# Nanobody variants against a bacterial lysozyme inhibitor

The target is a bacterial lysozyme inhibitor: MKKTFALAAMMAAIAPNLASAADEMIQTKYACEGGKTLDVVYVGDYAVMLQMDELVPLKRAKSASGVRYISASKNYTYELWGKGNDMNLSTHDGGKEQTVLSSCKP

The starting nanobody, numbered sequentially like the target: EVQLVESGGGLVQPGGSLTLSCAASGFSISTYVMAWYRQAPGKKRELVAGILFRGSKLYMDSVKGRFTISRDNAKNSVYLQMNSLRAEDTAVYYCAALAVEPDDSSYWGQGTLVTVSS

The two are predicted to dock like this:
């Protein structure tokens, strides 16, 4: 099946939603526990966060509940995840998970 | 071989302008978040500006309104236009290609020196 079919019959009611979400950049400044902050820019299935003066791109990943974004780092993985209005930032270094930021709210 | 090569650095007076260029080879920048960082003597490397693969731009407050980042995917290049330069902008400037996909690697250039001095 060609991509033209996906454009024409991408469940017309669904395609506008996907196109709108994919094309829109949403900037969110979170306030987290401990007086910490987190800046994230969401674009489609991707997020780019500013963490410790570094830009960290993340890609949306499967999650049983809520949302989950994972960095592409080979040796060190950021995971931005949340449910409802709460977002959290964790790291995975050699399989060890550590919470970096918690209870991050818009 | 993958390379990012910065150019355009040099000596400039306060209030002057410079254009930095970053040419990529061995990979396509079209799916990367591209960024400029800088490191002044004795200081930690800091983000200056970023440009997302869809063209949206991010600037640190210290350079906002003075610097403009841009990308030209057809030329596989990224640029930083620096205007109204100040002594505190003196640093080595690094181009970075930040991987978005899990299987991709991130890349860094070797840097280009910008000196702002009377």
């Amino acid at each position: 099946m060609k991509k033209t079919f996906a454009l024409a019959a991408m469940m017309a009611a669904i395609a506008p939603n996907l196109a709108s979400a994919a094309d829109e950049m949403i900037q969110t400044k979170y306030a987290c526990e401990g007086g910490k902050t987190l800046d994230v820019v969401y674009v489609g299935d991707y997020a780019v966060m500013l963490q410790m003066d570094e830009l960290v791109p993340l890609k949306r990943a499967k999650s049983a509940s809520g949302v989950r974004y994972i960095s592409a780092s080979k040796n060190y993985t950021y995971e931005l995840w949340g449910k409802g209005n709460d977002m959290n930032l964790s790291t995975h270094d050699g399989g060890k998970e550590q919470t970096v930021l918690s209870s991050c709210k818009p | 071989e993958v390379q990012l090569v910065e150019s355009g650095g040099g000596l400039v007076q306060p209030g002057g302008s410079l254009t930095l260029s970053c040419a990529a080879s061995g990979f396509s920048i079209s799916t990367y978040v591209m960024a400029w960082y800088r490191q002044a003597p004795g200081k930690k490397r800091e983000l200056v500006a970023g440009i997302l693969f869809r063209g949206s731009k991010l600037y640190m407050d210290s350079v906002k309104g003075r610097f403009t980042i841009s990308r030209d995917n057809a030329k596989n290049s990224v640029y930083l236009q620096m205007n109204s330069l100040r002594a505190e902008d003196t640093a080595v400037y690094y181009c970075a290609a930040l991987a978005v996909e899990p299987d991709d690697s991130s890349y860094w250039g070797q840097g280009t020196l910008v000196t702002v001095s009377s």

Every structure and binding effect here is predicted by computation rather than measured in a laboratory.

## Trial 1

Binder Ala99, in CDR3, only grazes target Pro57 and Ala72. What does Ala99Leu do to predicted affinity?

It lowers it sharply, and the starting design stays. The variant cannot be placed reliably on the target, but leucine may simply be too bulky here.

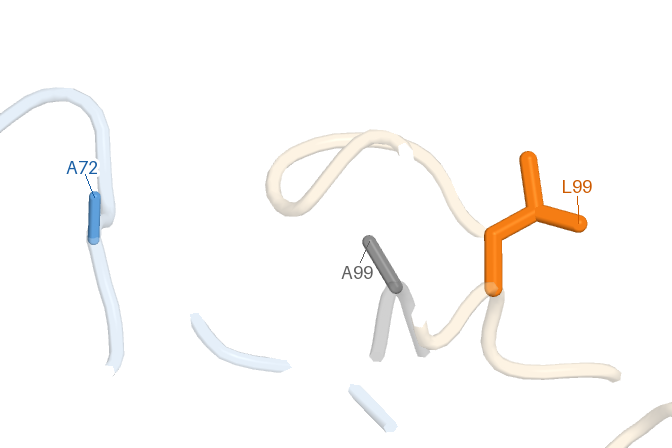
Ala99Leu beside target Ala72, with the old side chain gray, the new one orange and the target blue. Throughout, dashed lines are the polar contacts of just the one model drawn; the text goes by what most predictions agree on, which may be fewer bonds.

## Trial 2

Binder Leu98, also in CDR3, rests against target Leu55 and Pro57. Does Leu98Val weaken the modelled interaction?

Yes, it does, and the substitution is dropped. No dependable binding arrangement emerges. Valine, one carbon shorter, probably cannot span this hydrophobic pair.

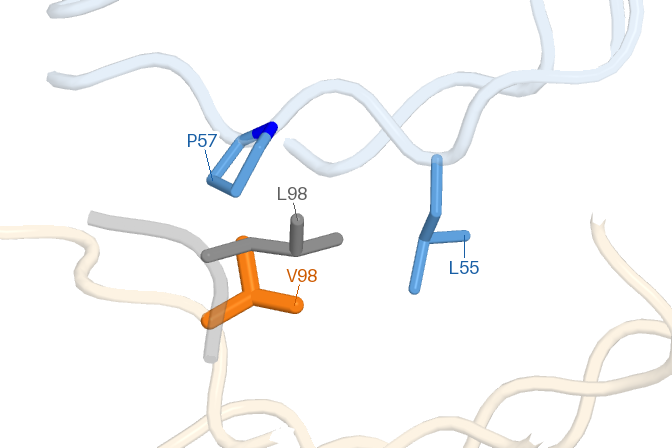
Leu98Val with target Leu55 and Pro57.

## Trial 3

In CDR2, binder Ser56 touches target Met25. Does Ser56Leu leave predicted binding unchanged?

No, computed binding goes up, making this the best design so far. Leu56 reaches target Val41 as well as Met25. Covering these nonpolar side chains seems to outweigh two losses: binder Arg54's hydrogen bond to the target's Ala22 backbone, and binder Leu58's contact with Val41.

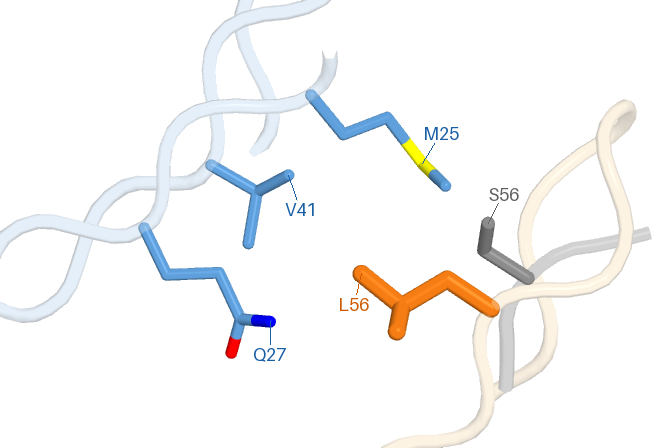
Ser56Leu with target Met25, Gln27 and Val41.

## Trial 4

Binder Leu52 meets target Val48, Arg54 meets target Asp23, and Leu56 covers target Met25 and Val41. Would Leu52Tyr, Arg54Val and Leu56Val give the target a stronger predicted partner?

No, a weaker one, so the Ser56Leu design stays. The binder shifts: Tyr52 spreads over target Val41, Val43 and Val48, Val54 skims Ser20 and Val43, and Val56 keeps only Met25. Shortening residue 56 may contribute, though the three effects cannot be separated.

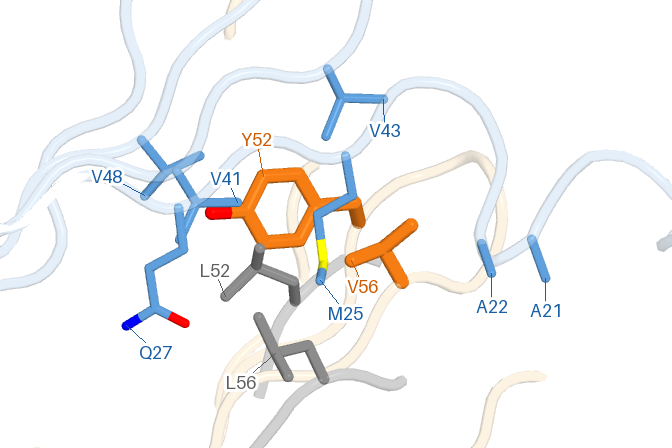
Leu52Tyr and Leu56Val near target Met25, Val41, Val43 and Val48.

## Trial 5

Binder Val100 sits on target Tyr46 and Pro57, while its neighbors Ala99 and Pro102 brush the surface around target Ala72. How do Ala99Tyr, Val100Trp and Pro102Trp affect computed affinity?

It falls steeply, and none is kept. There is no trustworthy model of the complex, but three large rings plausibly overcrowd CDR3.

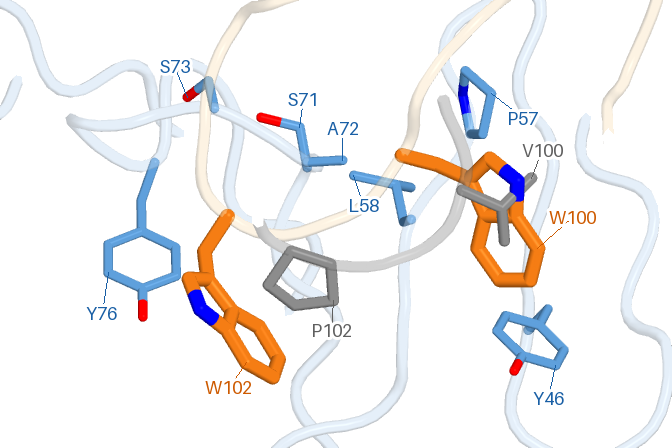
Val100Trp and Pro102Trp laid onto the earlier pose, near target Tyr46, Pro57 and Ala72.

## Trial 6

Binder Leu52 and Arg54 touch target Val48 and Asp23 respectively, and binder Lys57 has no lasting contact. Do Leu52Ile, Arg54Gly and Lys57Thr weaken the predicted interaction?

No, it is essentially unaffected, and the best design so far stands. Ile52 still meets Val48, Gly54 loses contact, and Thr57 grazes target Met10. The arginine side chain appears to contribute little in this design.

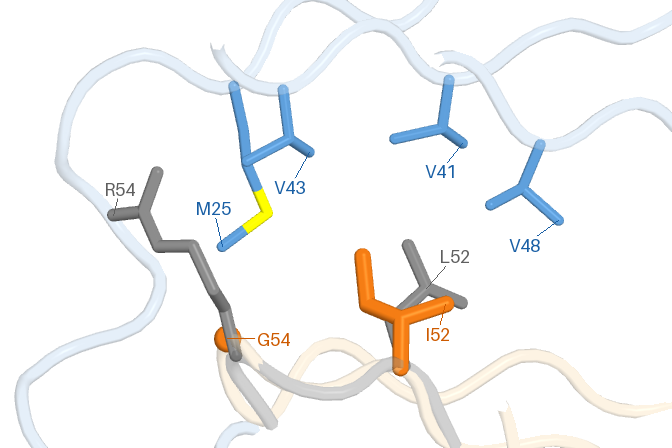
Arg54Gly and Leu52Ile, with the old binder laid onto the new pose, near target Met25, Val41, Val43 and Val48.

## Trial 7

Does Arg54Trp, which replaces the binder side chain lying against target Asp23, leave modelled binding unchanged?

Yes, roughly unchanged, so arginine stays. Trp54 lies on target Val43 and Tyr46, binder Leu58 gains target Leu7, and binder Asp61 hydrogen-bonds to target Thr4. The contacts do not explain why these additions bring no benefit.

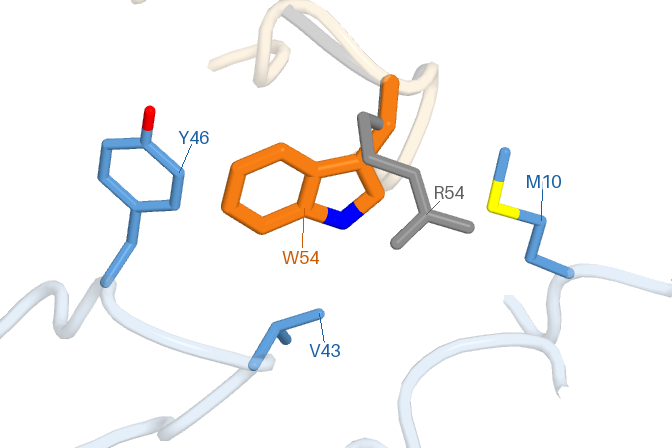
Arg54Trp, with the old binder laid onto the new pose, near target Met10, Val43 and Tyr46.

## Trial 8

Binder Ala99 lies just within reach of target Pro57 and Ala72. Is Ala99Ile expected to make a stronger partner than the best design so far?

No, the prediction is a much weaker one, with no settled position on the target. Alanine stays. Since isoleucine and leucine each do harm alone, this position probably has little room.

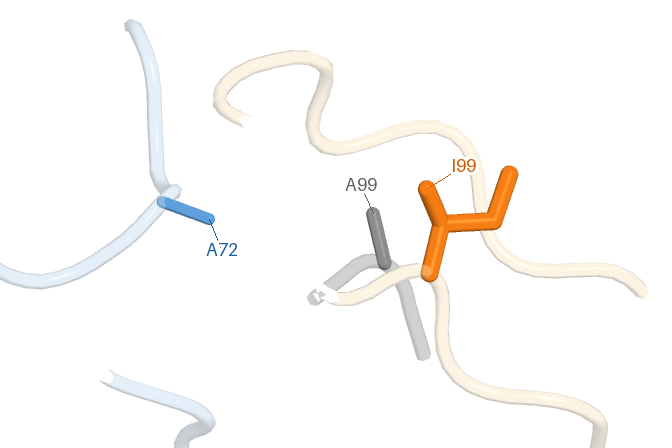
Ala99Ile beside target Ala72.

## Trial 9

Binder Arg54 contacts target Asp23, Leu58 skims target Leu55, and Leu98 covers target Leu55 and Pro57. What do Arg54Asn, Leu58Asn and Leu98Ser do to predicted affinity?

They lower it greatly, leave the complex uncertain and are set aside. A small polar residue at 98 is the leading suspect, because even valine is costly there, whereas position 54 accepts varied side chains.

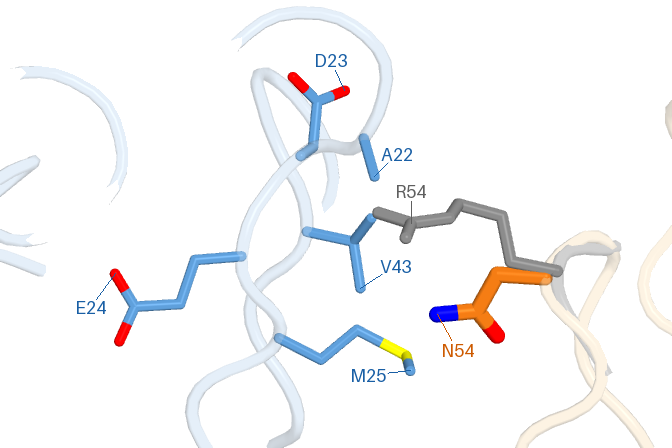
Arg54Asn laid onto the earlier pose, near target Ala22, Asp23, Met25 and Val43.

## Trial 10

Binder Gly50 lightly touches target Leu55, Ala99 grazes target Pro57 and Ala72, and Val100 rests on target Tyr46 and Pro57. Do Gly50Trp, Ala99Leu and Val100Gly weaken the computed interaction?

Yes, severely, and they are dropped. No reliable structure results. Ala99Leu is already very damaging alone, so little can be concluded about the other two.

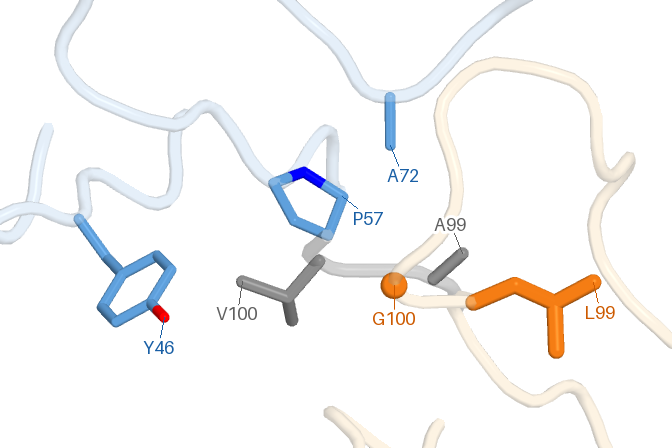
Val100Gly and Ala99Leu laid onto the earlier pose, near target Tyr46, Pro57 and Ala72.

## Trial 11

Arg54Leu removes the binder's positive charge next to target Asp23. Does predicted binding stay the same?

Yes, about the same, and the Ser56Leu design remains. Leu54 settles on target Val43, while binder Arg45 loses a salt bridge to target Glu54. Position 54 again looks tolerant, perhaps because different side chains find different neighbors.

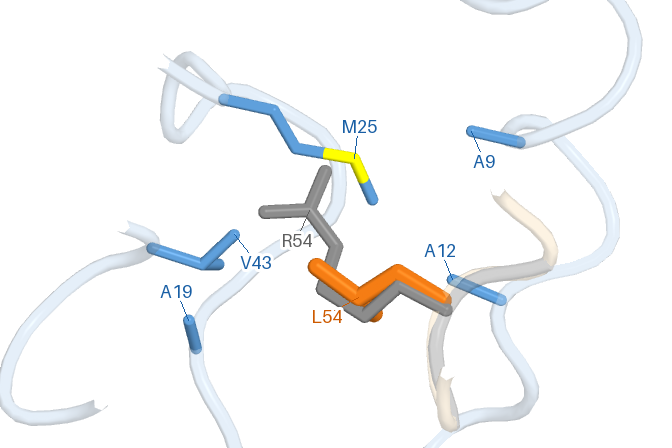
Arg54Leu, with the old binder laid onto the new pose, near target Ala19, Met25 and Val43.

## Trial 12

Binder Gly50 and Leu58 both brush target Leu55, and binder Leu52 meets target Val48. Would Gly50Leu, Leu52Phe and Leu58Phe make a stronger modelled partner?

No, a far weaker one, which is not kept. Its placement is too uncertain to show contacts, but enlarging three nearby side chains may hold CDR2 away from the target's strands.

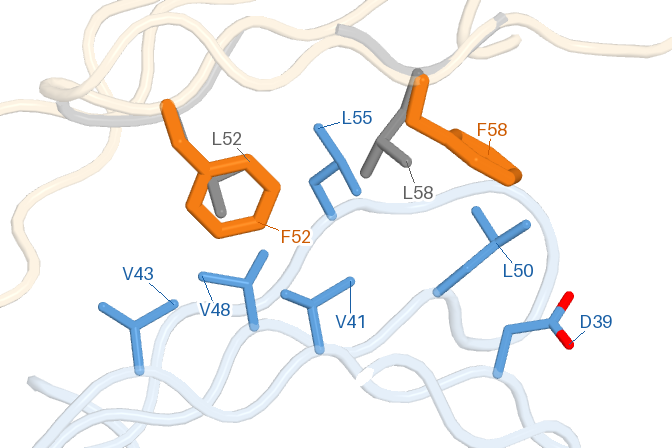
Leu52Phe and Leu58Phe laid onto the earlier pose, near target Val41, Val48, Leu50 and Leu55.

## Trial 13

Binder Val100 lies against target Tyr46 and Pro57. What does Val100Phe do to expected affinity?

It raises it, and Phe100 joins Leu56 in the best design so far. The ring keeps both contacts and adds target Val48, probably filling this hydrophobic patch more fully. Binder Leu47 and Met60 also gain contact with target Asp53, and binder Phe53 with target Val43, although binder Arg45's salt bridge to target Glu54 is lost.

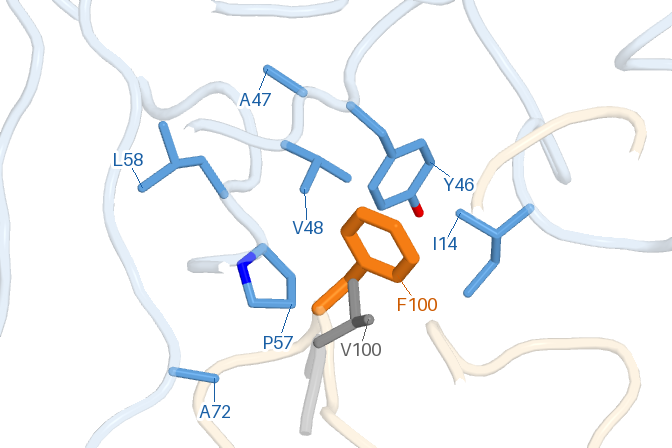
Val100Phe with target Tyr46, Val48 and Pro57.

## Trial 14

Binder Thr31, in CDR1, has no stable contact, while Leu52 touches target Val48 and Phe53 touches target Val43 and Tyr46. Do Thr31Gln, Leu52Ile and Phe53Met weaken the predicted interaction?

No, it tightens, and all three are carried forward. Gln31 stays free, Ile52 adds target Val41, and Met53 lies across target Val41, Val43, Ala47 and Val48. Binder Arg54 now meets Val43 and hydrogen-bonds to the target's Ala21 backbone. Flexible methionine may follow these strands better than a rigid ring, but no substitution here is tested alone.

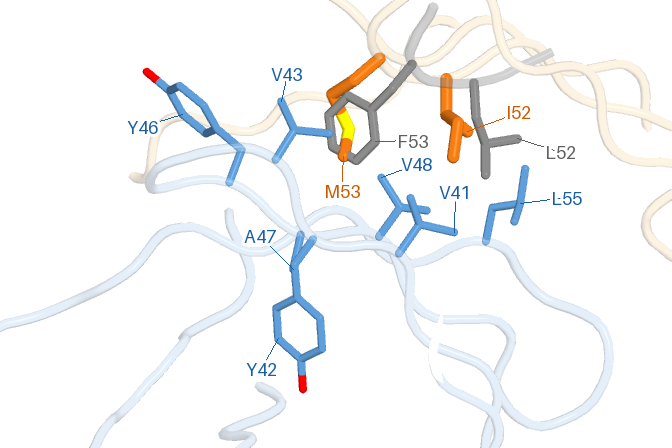
Phe53Met and Leu52Ile with target Val41, Val43, Tyr46, Ala47 and Val48.

## Trial 15

Binder Val33 rests on target Pro57, Ile52 spans target Val41 and Val48, and Ser106 makes no consistent contact. Do Val33Tyr, Ile52Val and Ser106His leave computed binding unchanged?

No, it drops a long way, and the best design so far stands. Without a credible complex the cause is unclear: tyrosine may crowd Pro57, or the shorter valine may lose reach.

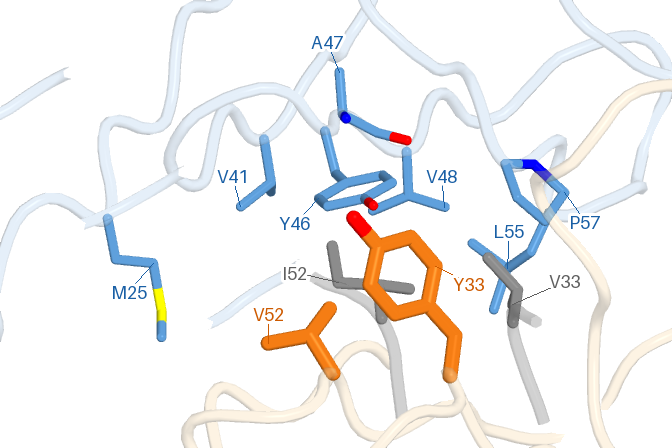
Val33Tyr and Ile52Val with target Val41, Val48 and Pro57.

## Trial 16

Binder Leu56 covers target Met25 and Val41. Is Leu56Tyr predicted to give the target a stronger partner?

No, the modelled partner is weaker, so leucine stays. Tyr56 keeps both contacts and hydrogen-bonds to target Gln27, and binder Leu58 gains target Leu55. However, binder Tyr37 loses its hydrogen bond to the Leu55 backbone, and binder Met53 leaves target Val41 and Ala47. The larger ring seems to gain locally at the expense of the wider fit.

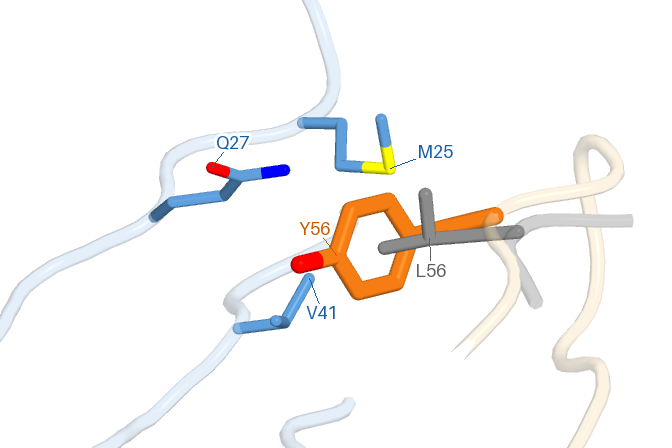
Leu56Tyr with target Met25, Gln27 and Val41.

## Trial 17

Binder Val33 and Leu98 share target Pro57, Leu98 also meets target Leu55, and binder Asp104 has no regular partner. What do Val33Leu, Leu98Ile and Asp104Leu do to modelled affinity?

They lower it sharply and are discarded. Leu33 adds Leu55, Ile98 keeps only Pro57, and Leu104 remains unengaged. Binder Arg54 and Leu58 gain target Ala22 and Leu55 respectively, but binder Tyr37 loses its bond to the Leu55 backbone, and binder Ile52 and Met53 both leave target Val41. Like valine, isoleucine branches near the backbone, which may suit position 98 poorly.

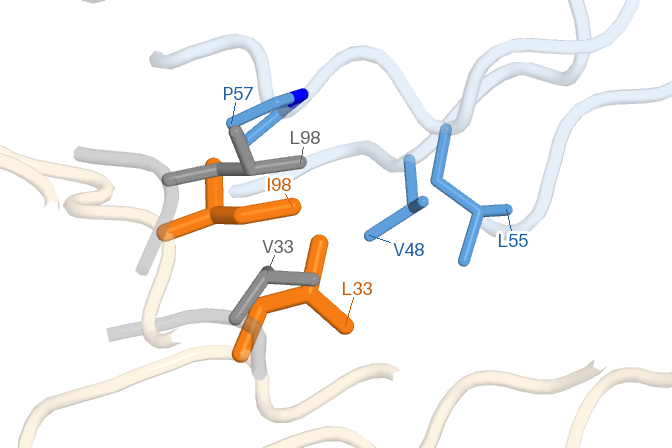
Val33Leu and Leu98Ile with target Val48, Leu55 and Pro57.

## Trial 18

Binder Ile52 touches target Val41 and Val48, Arg54 engages target Ala21, Met25 and Val43, and Leu56 covers Met25 and Val41. Do Ile52Leu, Arg54Lys and Leu56Val weaken the predicted interaction?

Yes, greatly, and none is kept. Leu52 retains only Val48, Val56 only Met25, and Lys54 holds nothing steadily. Binder Val33 loses target Pro57, and binder Met53 loses target Val41 and Ala47. Uncovering Val41 from three sides is a likely cause.

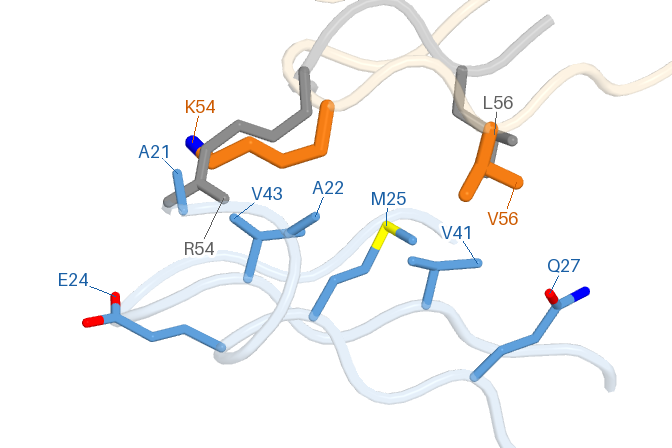
Arg54Lys and Leu56Val with target Ala21, Met25, Val41 and Val43.

## What does this target want from a binder?

The best design overall comes from trial 14 and is predicted to bind far better than the start. It carries Thr31Gln, Leu52Ile, Phe53Met, Ser56Leu and Val100Phe.

Its sequence: EVQLVESGGGLVQPGGSLTLSCAASGFSISQYVMAWYRQAPGKKRELVAGIIMRGLKLYMDSVKGRFTISRDNAKNSVYLQMNSLRAEDTAVYYCAALAFEPDDSSYWGQGTLVTVSS

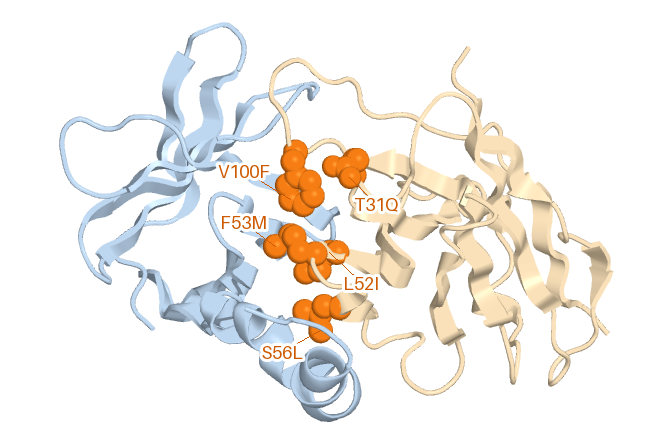
The final complex, with the target pale blue, the binder pale orange and side chains that differ from the start as orange spheres.

The predictions favor well-fitted hydrophobic side chains over two adjoining patches of the target's strands. In CDR2, Ile52, Met53 and Leu56 together cover target Met25, Val41, Val43 and Val48. On the second patch, binder Val33, Leu98 and aromatic Phe100 surround target Pro57, with Leu98 extending to Leu55 and Phe100 to Tyr46 and Val48. Leu56, Leu98 and Phe100 have the clearest support, from single substitutions.

Polar contacts complete the modelled interface. Binder Tyr37 hydrogen-bonds to the target's Leu55 backbone, and binder Glu101 pairs with target Tyr46 and Lys59, though neither position is varied. Binder position 54 tolerates several replacements before its neighbors change, but may matter more once arginine bonds to target Ala21.

The predictions favor keeping binder Ala99 small and avoiding valine at 98 or tyrosine at 56. Extra bulk at 33 or 50, and valine at 56, also fare poorly, although they appear only alongside other substitutions.